# Side-chain changes in a minibinder against 7,8-dihydroneopterin aldolase

The target was 7,8-dihydroneopterin aldolase from Balneolaceae.

Target sequence: METLTLKSIRLKGYHGYYEEEREQGNDFEVDIIFSADLRKAGETDQLEDTIDYQEVLAIIKKVMNGPSLNLIETLAKRIGDQLFEQFSAVSSLKVSVRKLQPPLDVETAYSEITMRWQR

Starting binder sequence: NSEERAAIEKEIRRVVIAIQILERGLRRIDNGSPEEANSPEARAKRARIRARIAELQAILEYLKRLLQ

Predicted complex (target, then binder):
């Protein structure tokens, strides 16, 4: 099984536990790692034989530009559920969501959730 | 009583976090490109954020007095 990674997808979103966070927005990063048999795509050089990045980004943007959610766990679960449903040939999926510069009283680069799906 | 004091202290922490989030918002505007940071949109946003910080600071001072 090969892995295909989209790493550090940067988006602004209006998600967070505090009302001020949901009003001001937060910066997020998203990592997606697919495990799938991608050897055929390497032989055919055809988009239909691989995972189309535009479809992946459309799902991520739909969640991140959608109504405000409180937790990065909820964001990751919604992204992963939809990706895993859309790409049935994928054997496993890993989704990471990072909230950058979270509002903590100690300087913190990000908080991160990583979730996994397996067939 | 101790219940009332705990509720006031919890609200103080919430207000402090709200101010910190808004101050972060000001820094993000100031750290943008000079063109963006000096735009009419940025000026309006700074004014709204500063007004909200001032309101929260007044609330914070009131809550601190309740604990004295």
């Amino acid at each position: 099984m090969e892995t295909l990674t989209l790493k550090s997808i940067r988006l602004k979103g209006y998600h967070g536990y505090y009302e001020e966070e949901r009003e001001q927005g937060n910066d997020f990063e998203v990592d997606i790692i697919f495990s799938a048999d991608l050897r055929k795509a390497g032989e055919t050089d055809q988009l239909e034989d691989t995972i189309d990045y535009q479809e992946v980004l459309a799902i991520i943007k739909k969640v991140m530009n959608g109504p405000s959610l409180n937790l990065i766990e909820t964001l990751a679960k919604r992204i992963g559920d939809q990706l895993f449903e859309q790409f049935s040939a994928v054997s496993s999926l890993k989704v990471s969501v990072r909230k950058l510069q979270p509002p903590l009283d100690v300087e913190t680069a990000y908080s991160e959730i990583t979730m996994r799906w397996q067939r | 009583n101790s219940e009332e004091r705990a509720a006031i202290e919890k609200e103080i922490r919430r207000v402090v976090i709200a101010i910190q989030i808004l101050e972060r918002g000001l820094r993000r505007i100031d750290n943008g490109s000079p063109e963006e940071a000096n735009s009419p949109e940025a000026r309006a946003k700074r004014a709204r954020i500063r007004a909200r910080i001032a309101e929260l600071q007044a609330i914070l001072e009131y809550l601190k007095r309740l604990l004295q």

All structures and binding outcomes described here were computed, and none was measured in an assay.

## The third helix

In the R52K+K64Q variant, the binder's predicted hold on the target was essentially unchanged. Both positions lay in the binder's third helix. R52 had formed a salt bridge with target E23, and lysine, also long and positively charged, preserved it. Neither K64 nor the glutamine that replaced it made lasting contact with the target. The starting design remained the parent sequence.

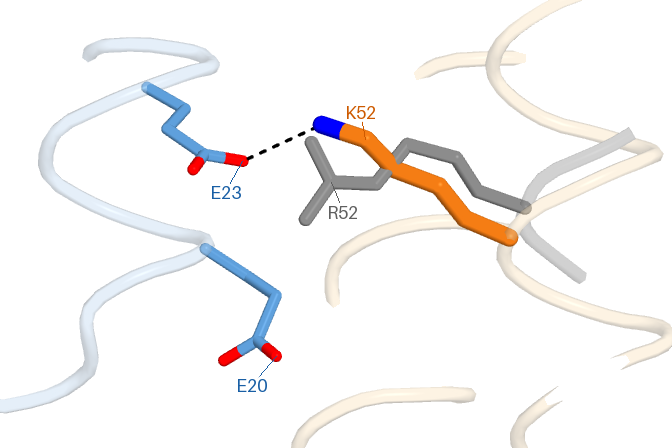
R52K is shown with target E20 and E23, with the old side chain in gray, the new one in orange and the target's residues in blue. Only one of the repeated predictions is pictured each time, with dashes for its possible hydrogen bonds; a bond that most other predictions lack is treated as absent in the text.

## The middle of the first helix

Carrying Q20M+G25A, the binder was predicted to bind better than the parent sequence. Binder Q20 had only grazed target L104, whereas methionine lay against P103, L104 and D105 in the same loop. Binder G25 had scarcely reached target Q24, and the methyl group of alanine now rested on it. A flexible nonpolar side chain suits proline and leucine neighbors, and alanine also favors a helix more than glycine does. Either change could have supplied the gain, and both were carried forward in the new parent sequence.

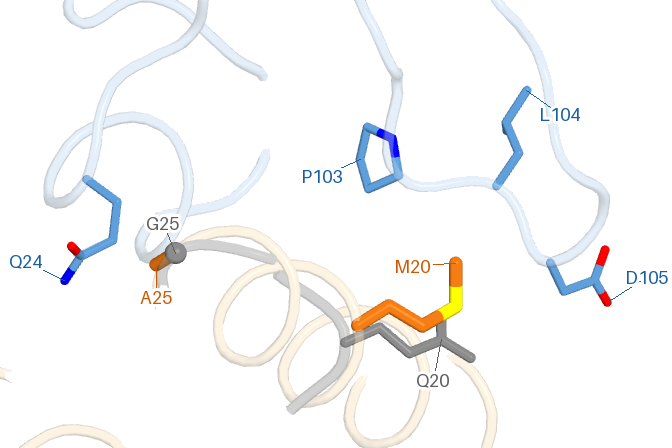
Q20M and G25A are shown with target Q24, P103, L104 and D105.

The I21E variant, set against the parent sequence, was a far weaker binder in the prediction. Binder I21 had been nestled among target Y18, E20, E21 and P103, bridging two separate stretches of the target chain. With glutamate there, the binder could not be placed reliably. The change probably removed central nonpolar packing while forcing a negative charge beside two target glutamates, and it was discarded.

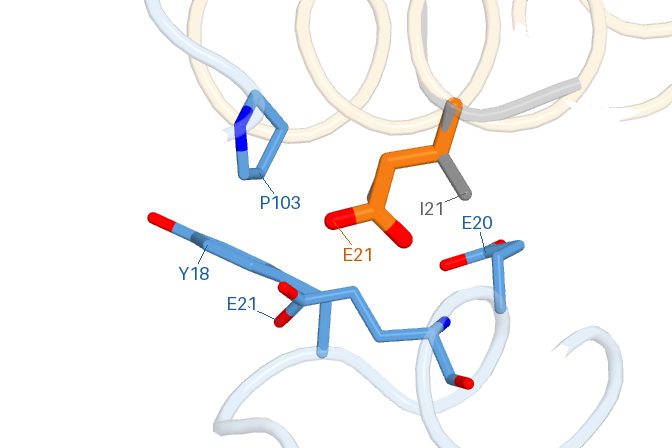
I21E is shown with target Y18, E20, E21 and P103, with the variant laid onto the parent's pose.

Introduced into this binder, A18H was a predicted setback for binding. The small side chain of binder A18 had sat against target E20, and the histidine variant had no dependable bound arrangement. A rigid, polar ring may have fitted poorly where a methyl group had sufficed. Alanine was retained.

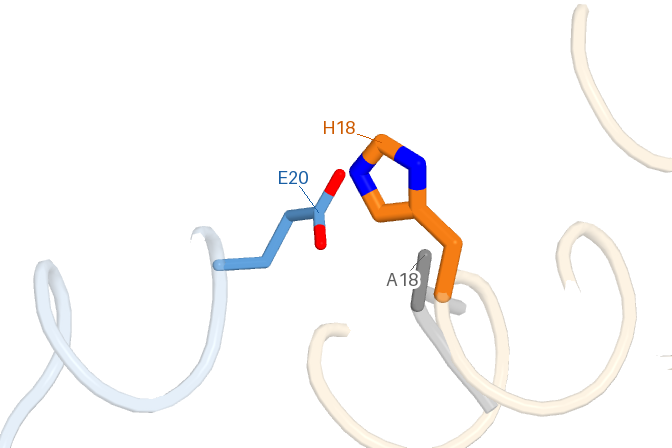
A18H is shown with target E20.

With I17A+L22M, the modelled grip on the target stayed about the same. Binder I17 had touched target Y18 and P103, and the shorter alanine reached only Y18. At binder position 22, methionine covered target E20 and Q24 as leucine had. Both sites seemed tolerant of other nonpolar residues, although a small loss at one could have masked a small gain at the other. Neither change was kept.

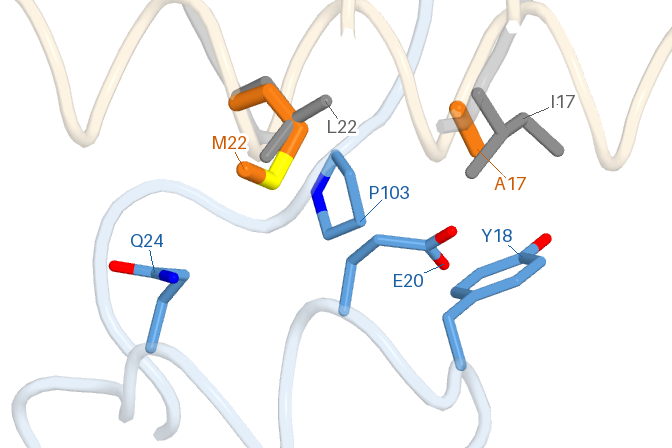
I17A and L22M are shown with target Y18, E20, Q24 and P103.

## The polar patch around target N26

The binder carrying R24E+A25L was expected to bind far worse than the parent sequence. Binder R24 had made hydrogen bonds to target N26 and to the backbone of G25 and Q101, while binder A25 had leaned on target Q24. The variant gave no trustworthy model of the complex. Glutamate cannot donate hydrogen bonds to backbone carbonyls as arginine can, and leucine may have been too bulky for the space alanine filled. The trial did not separate these explanations, and both changes were dropped.

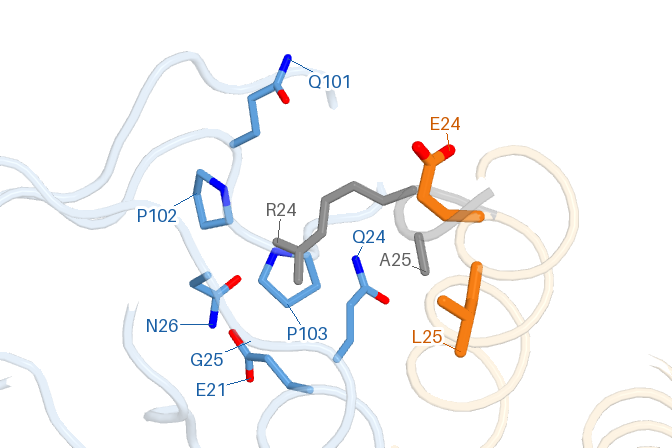
R24E and A25L are shown with target E21, Q24, G25, N26, Q101, P102 and P103.

Set against the parent sequence, the I17L+R24Y variant was a weaker predicted binder. Leucine at binder position 17 kept the contacts with target Y18 and P103. Tyrosine at position 24 lay against target Q101 and formed a hydrogen bond with D27, but gave up arginine's bonds to G25, N26 and Q101. Binder R28 gained a bond to the backbone of target Q24, yet also came close to the like charge of target K12. Since the contacts at position 17 were preserved, the rearrangement around tyrosine was the likelier cause. The parent sequence stood.

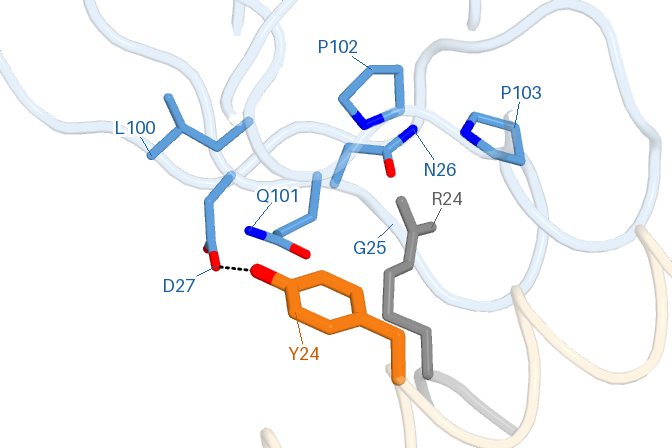
R24Y is shown with target G25, N26, D27, L100, Q101, P102 and P103.

Introduced together, I21M+R28Y set back the computed binding. Besides the packing of binder I21, the parent sequence had a salt bridge from binder R28 to target D27 and a hydrogen bond from the same arginine to the backbone of G25. The variant's position on the target was uncertain. Tyrosine could not have supplied the charge for that salt bridge, and methionine may have filled the space at position 21 less snugly than branched isoleucine. Neither could be singled out, and neither was adopted.

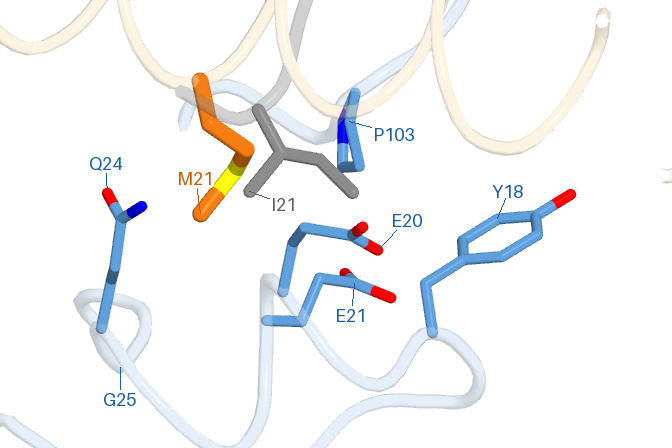
I21M is shown with target Y18, E20, E21, Q24, G25 and P103.

## The surface around target Y18 and E20

In the I17V variant, the predicted hold on the target was much as before. Valine, one carbon shorter than isoleucine, still met both target Y18 and P103. Together with the earlier alanine variant, this suggested that binder position 17 did not require an exact shape. I17 stayed in the parent sequence.

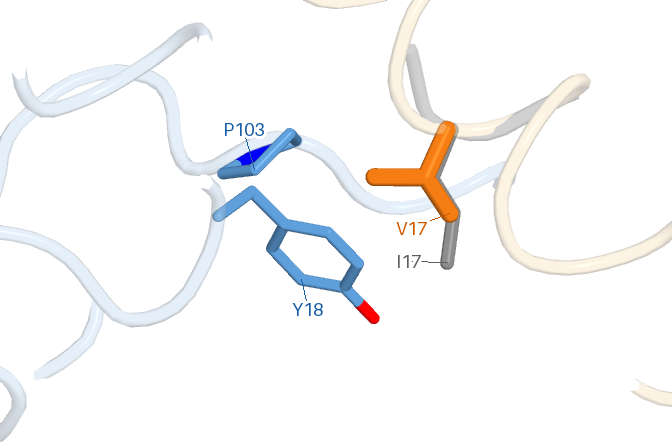
I17V is shown with target Y18 and P103.

With A18E+I21L, the binder was modelled as binding far worse than the parent sequence. Binder A18 and I21 had both rested on target E20, with I21 also reaching Y18, E21 and P103, and no reliable complex emerged once they were replaced. Glutamate at position 18 would have faced the negative charge of target E20, making repulsion a plausible cause. Leucine branches differently from isoleucine and might also have fitted poorly, but it was not tested alone. Both changes were rejected.

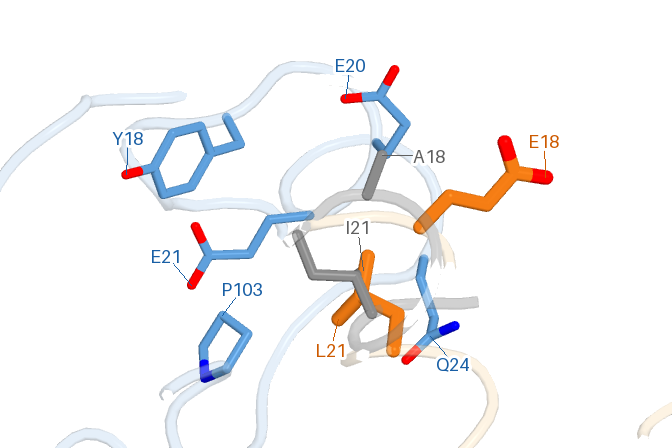
A18E and I21L are shown with target Y18, E20, E21, Q24 and P103.

The A18L+R24Y variant was predicted to be a weaker binder than the parent sequence. Leucine at binder position 18 kept the contact with target E20 and added one with Y18, so a larger side chain could be accommodated there. Binder Y24 again traded arginine's hydrogen bonds for a bond to target D27 and packing against Q101, and binder R28 again approached target K12. The recurrence of this pattern pointed to R24Y as the liability, leaving the effect of A18L unresolved. The pair was not kept.

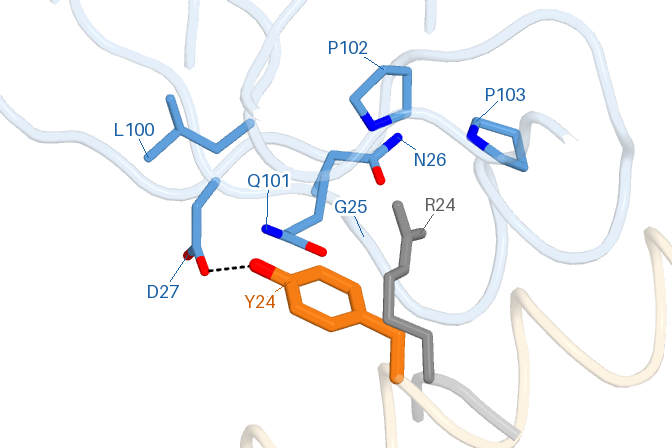
R24Y is shown with target G25, N26, D27, L100, Q101, P102 and P103.

For predicted binding, I21R was a large setback. The packing of binder I21 against target Y18, E20, E21 and P103 gave way to a complex that could not be modelled with confidence. Arginine might have been expected to complement the two glutamates, yet either sign of charge had now fared badly here. The site therefore appeared to need a closely fitting nonpolar side chain, and isoleucine remained.

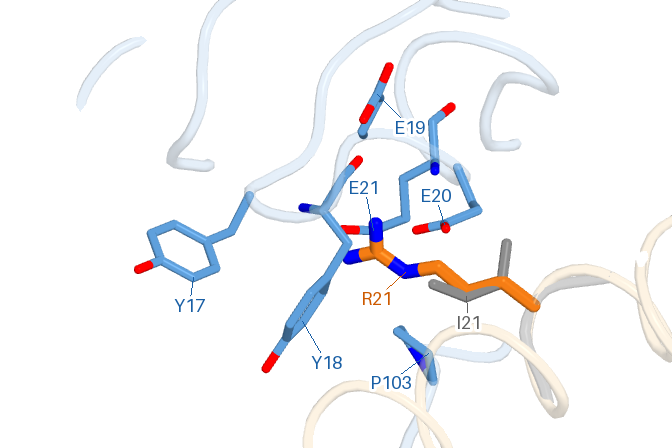
I21R is shown with target Y17, Y18, E19, E20, E21 and P103, with the variant laid onto the parent's pose.

## The target helix and loop from E20 to N26

In the L22R variant, the binder's computed hold on the target was weaker. Binder L22 had lain across target E20 and Q24, and the arginine variant had no well-defined placement. As methionine had been tolerated, this position may have depended more on covering those side chains with nonpolar surface than on matching the nearby negative charge. The change was discarded.

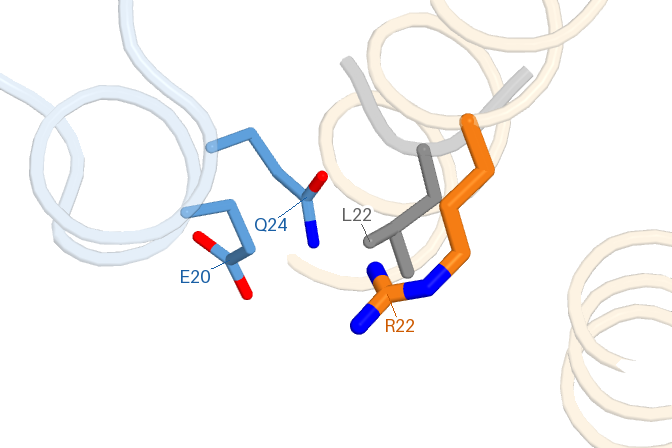
L22R is shown with target E20 and Q24.

Carrying L22Y, the binder had better predicted binding than the parent sequence. Tyrosine maintained leucine's packing against target E20 and Q24 and added a hydrogen bond to target E23. Its ring presumably provided the nonpolar cover while holding the hydroxyl within reach of the carboxylate. L22Y became part of the parent sequence.

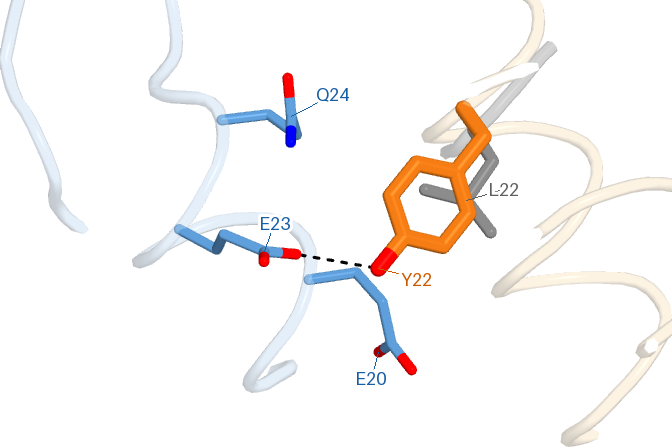
L22Y is shown with target E20, E23 and Q24.

The R24K+K45R variant, compared with the parent sequence, was a far stronger binder in the model. Lysine at binder position 24 kept the hydrogen bonds to target N26 and the backbone of Q101, exchanged the backbone bond to G25 for one to L100, and also packed against Q101. Its compact charged tip may have suited this cluster of acceptors. In the third helix, K45 had only brushed target Q24, whereas the longer arginine bonded to both its side chain and its backbone. Binder R28 also gained a bond to that backbone. The gain could not be divided between the two changes, and both were carried forward.

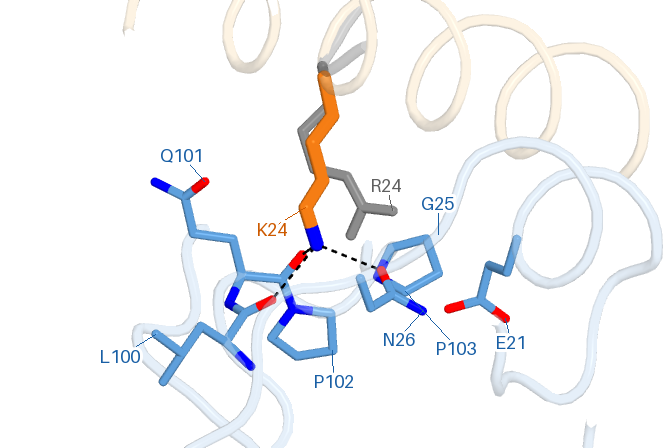
R24K is shown with target E21, G25, N26, L100, Q101, P102 and P103.

Introduced into this parent sequence, A18G+R45K was a setback for predicted binding. Without the methyl group of alanine, binder position 18 hardly met target E20. Lysine at position 45 lost both of arginine's hydrogen bonds to target Q24, and binder R28 no longer lay against target N26. The result was consistent with a contribution from R45, but glycine could also have weakened the packing or loosened the helix. Neither change was retained.

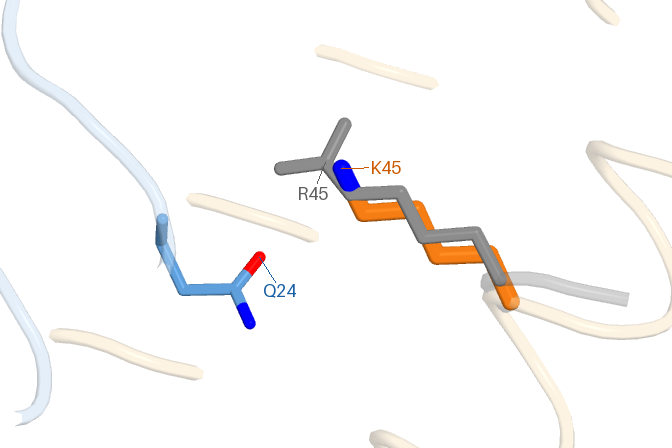
R45K is shown with target Q24.

## The interface as a whole

The best design combined Q20M, L22Y, R24K, G25A and K45R. It was predicted to bind far better than the starting design, with a confidently modelled interface.

Final binder sequence: NSEERAAIEKEIRRVVIAIMIYEKALRRIDNGSPEEANSPEARARRARIRARIAELQAILEYLKRLLQ

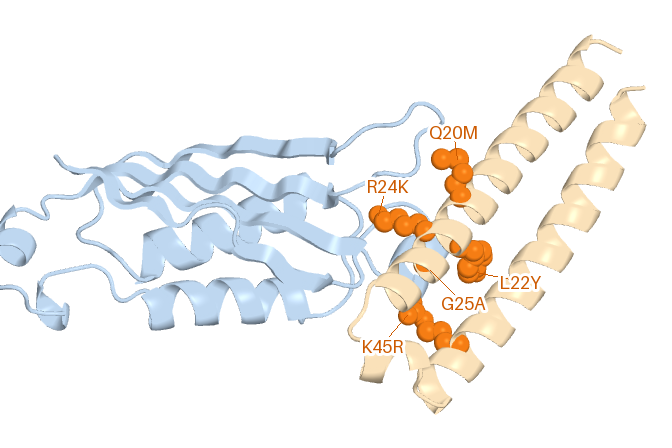
The whole final complex is shown with the target in pale blue, the binder in pale orange and the side chains that differ from the start as orange spheres.

The predictions favored a first helix with a nonpolar center, built on binder I21 packed among target Y18, E20, E21 and P103. Around it, they favored methionine at binder position 20 against target P103 and L104, alanine at 18 and 25, and tyrosine at 22 to cover target E20 and Q24 while bonding to E23. Position 17 accepted smaller nonpolar residues against target Y18.

Beside this center, the favored residues were positively charged hydrogen-bond donors. Binder K24 engaged target N26 and the backbone of L100 and Q101, R28 paired with target D27 and bonded to the backbone of Q24 and G25, and R45 reached target Q24 from the third helix. Binder R14, which was never varied, packed against target Y18 and formed a salt bridge with E20.

The predictions most clearly disfavored either charge at binder position 21, histidine at 18 and arginine at 22. Evidence from paired changes also argued, less firmly, against glutamate or tyrosine at 24, glutamate or glycine at 18, bulk at 25, other nonpolar residues at 21, and loss of arginine at 28 or 45. Although this target surface was rich in glutamate, the predictions favored covering its center with close-fitting uncharged side chains and placing positive charges around that center, where they could form specific hydrogen bonds.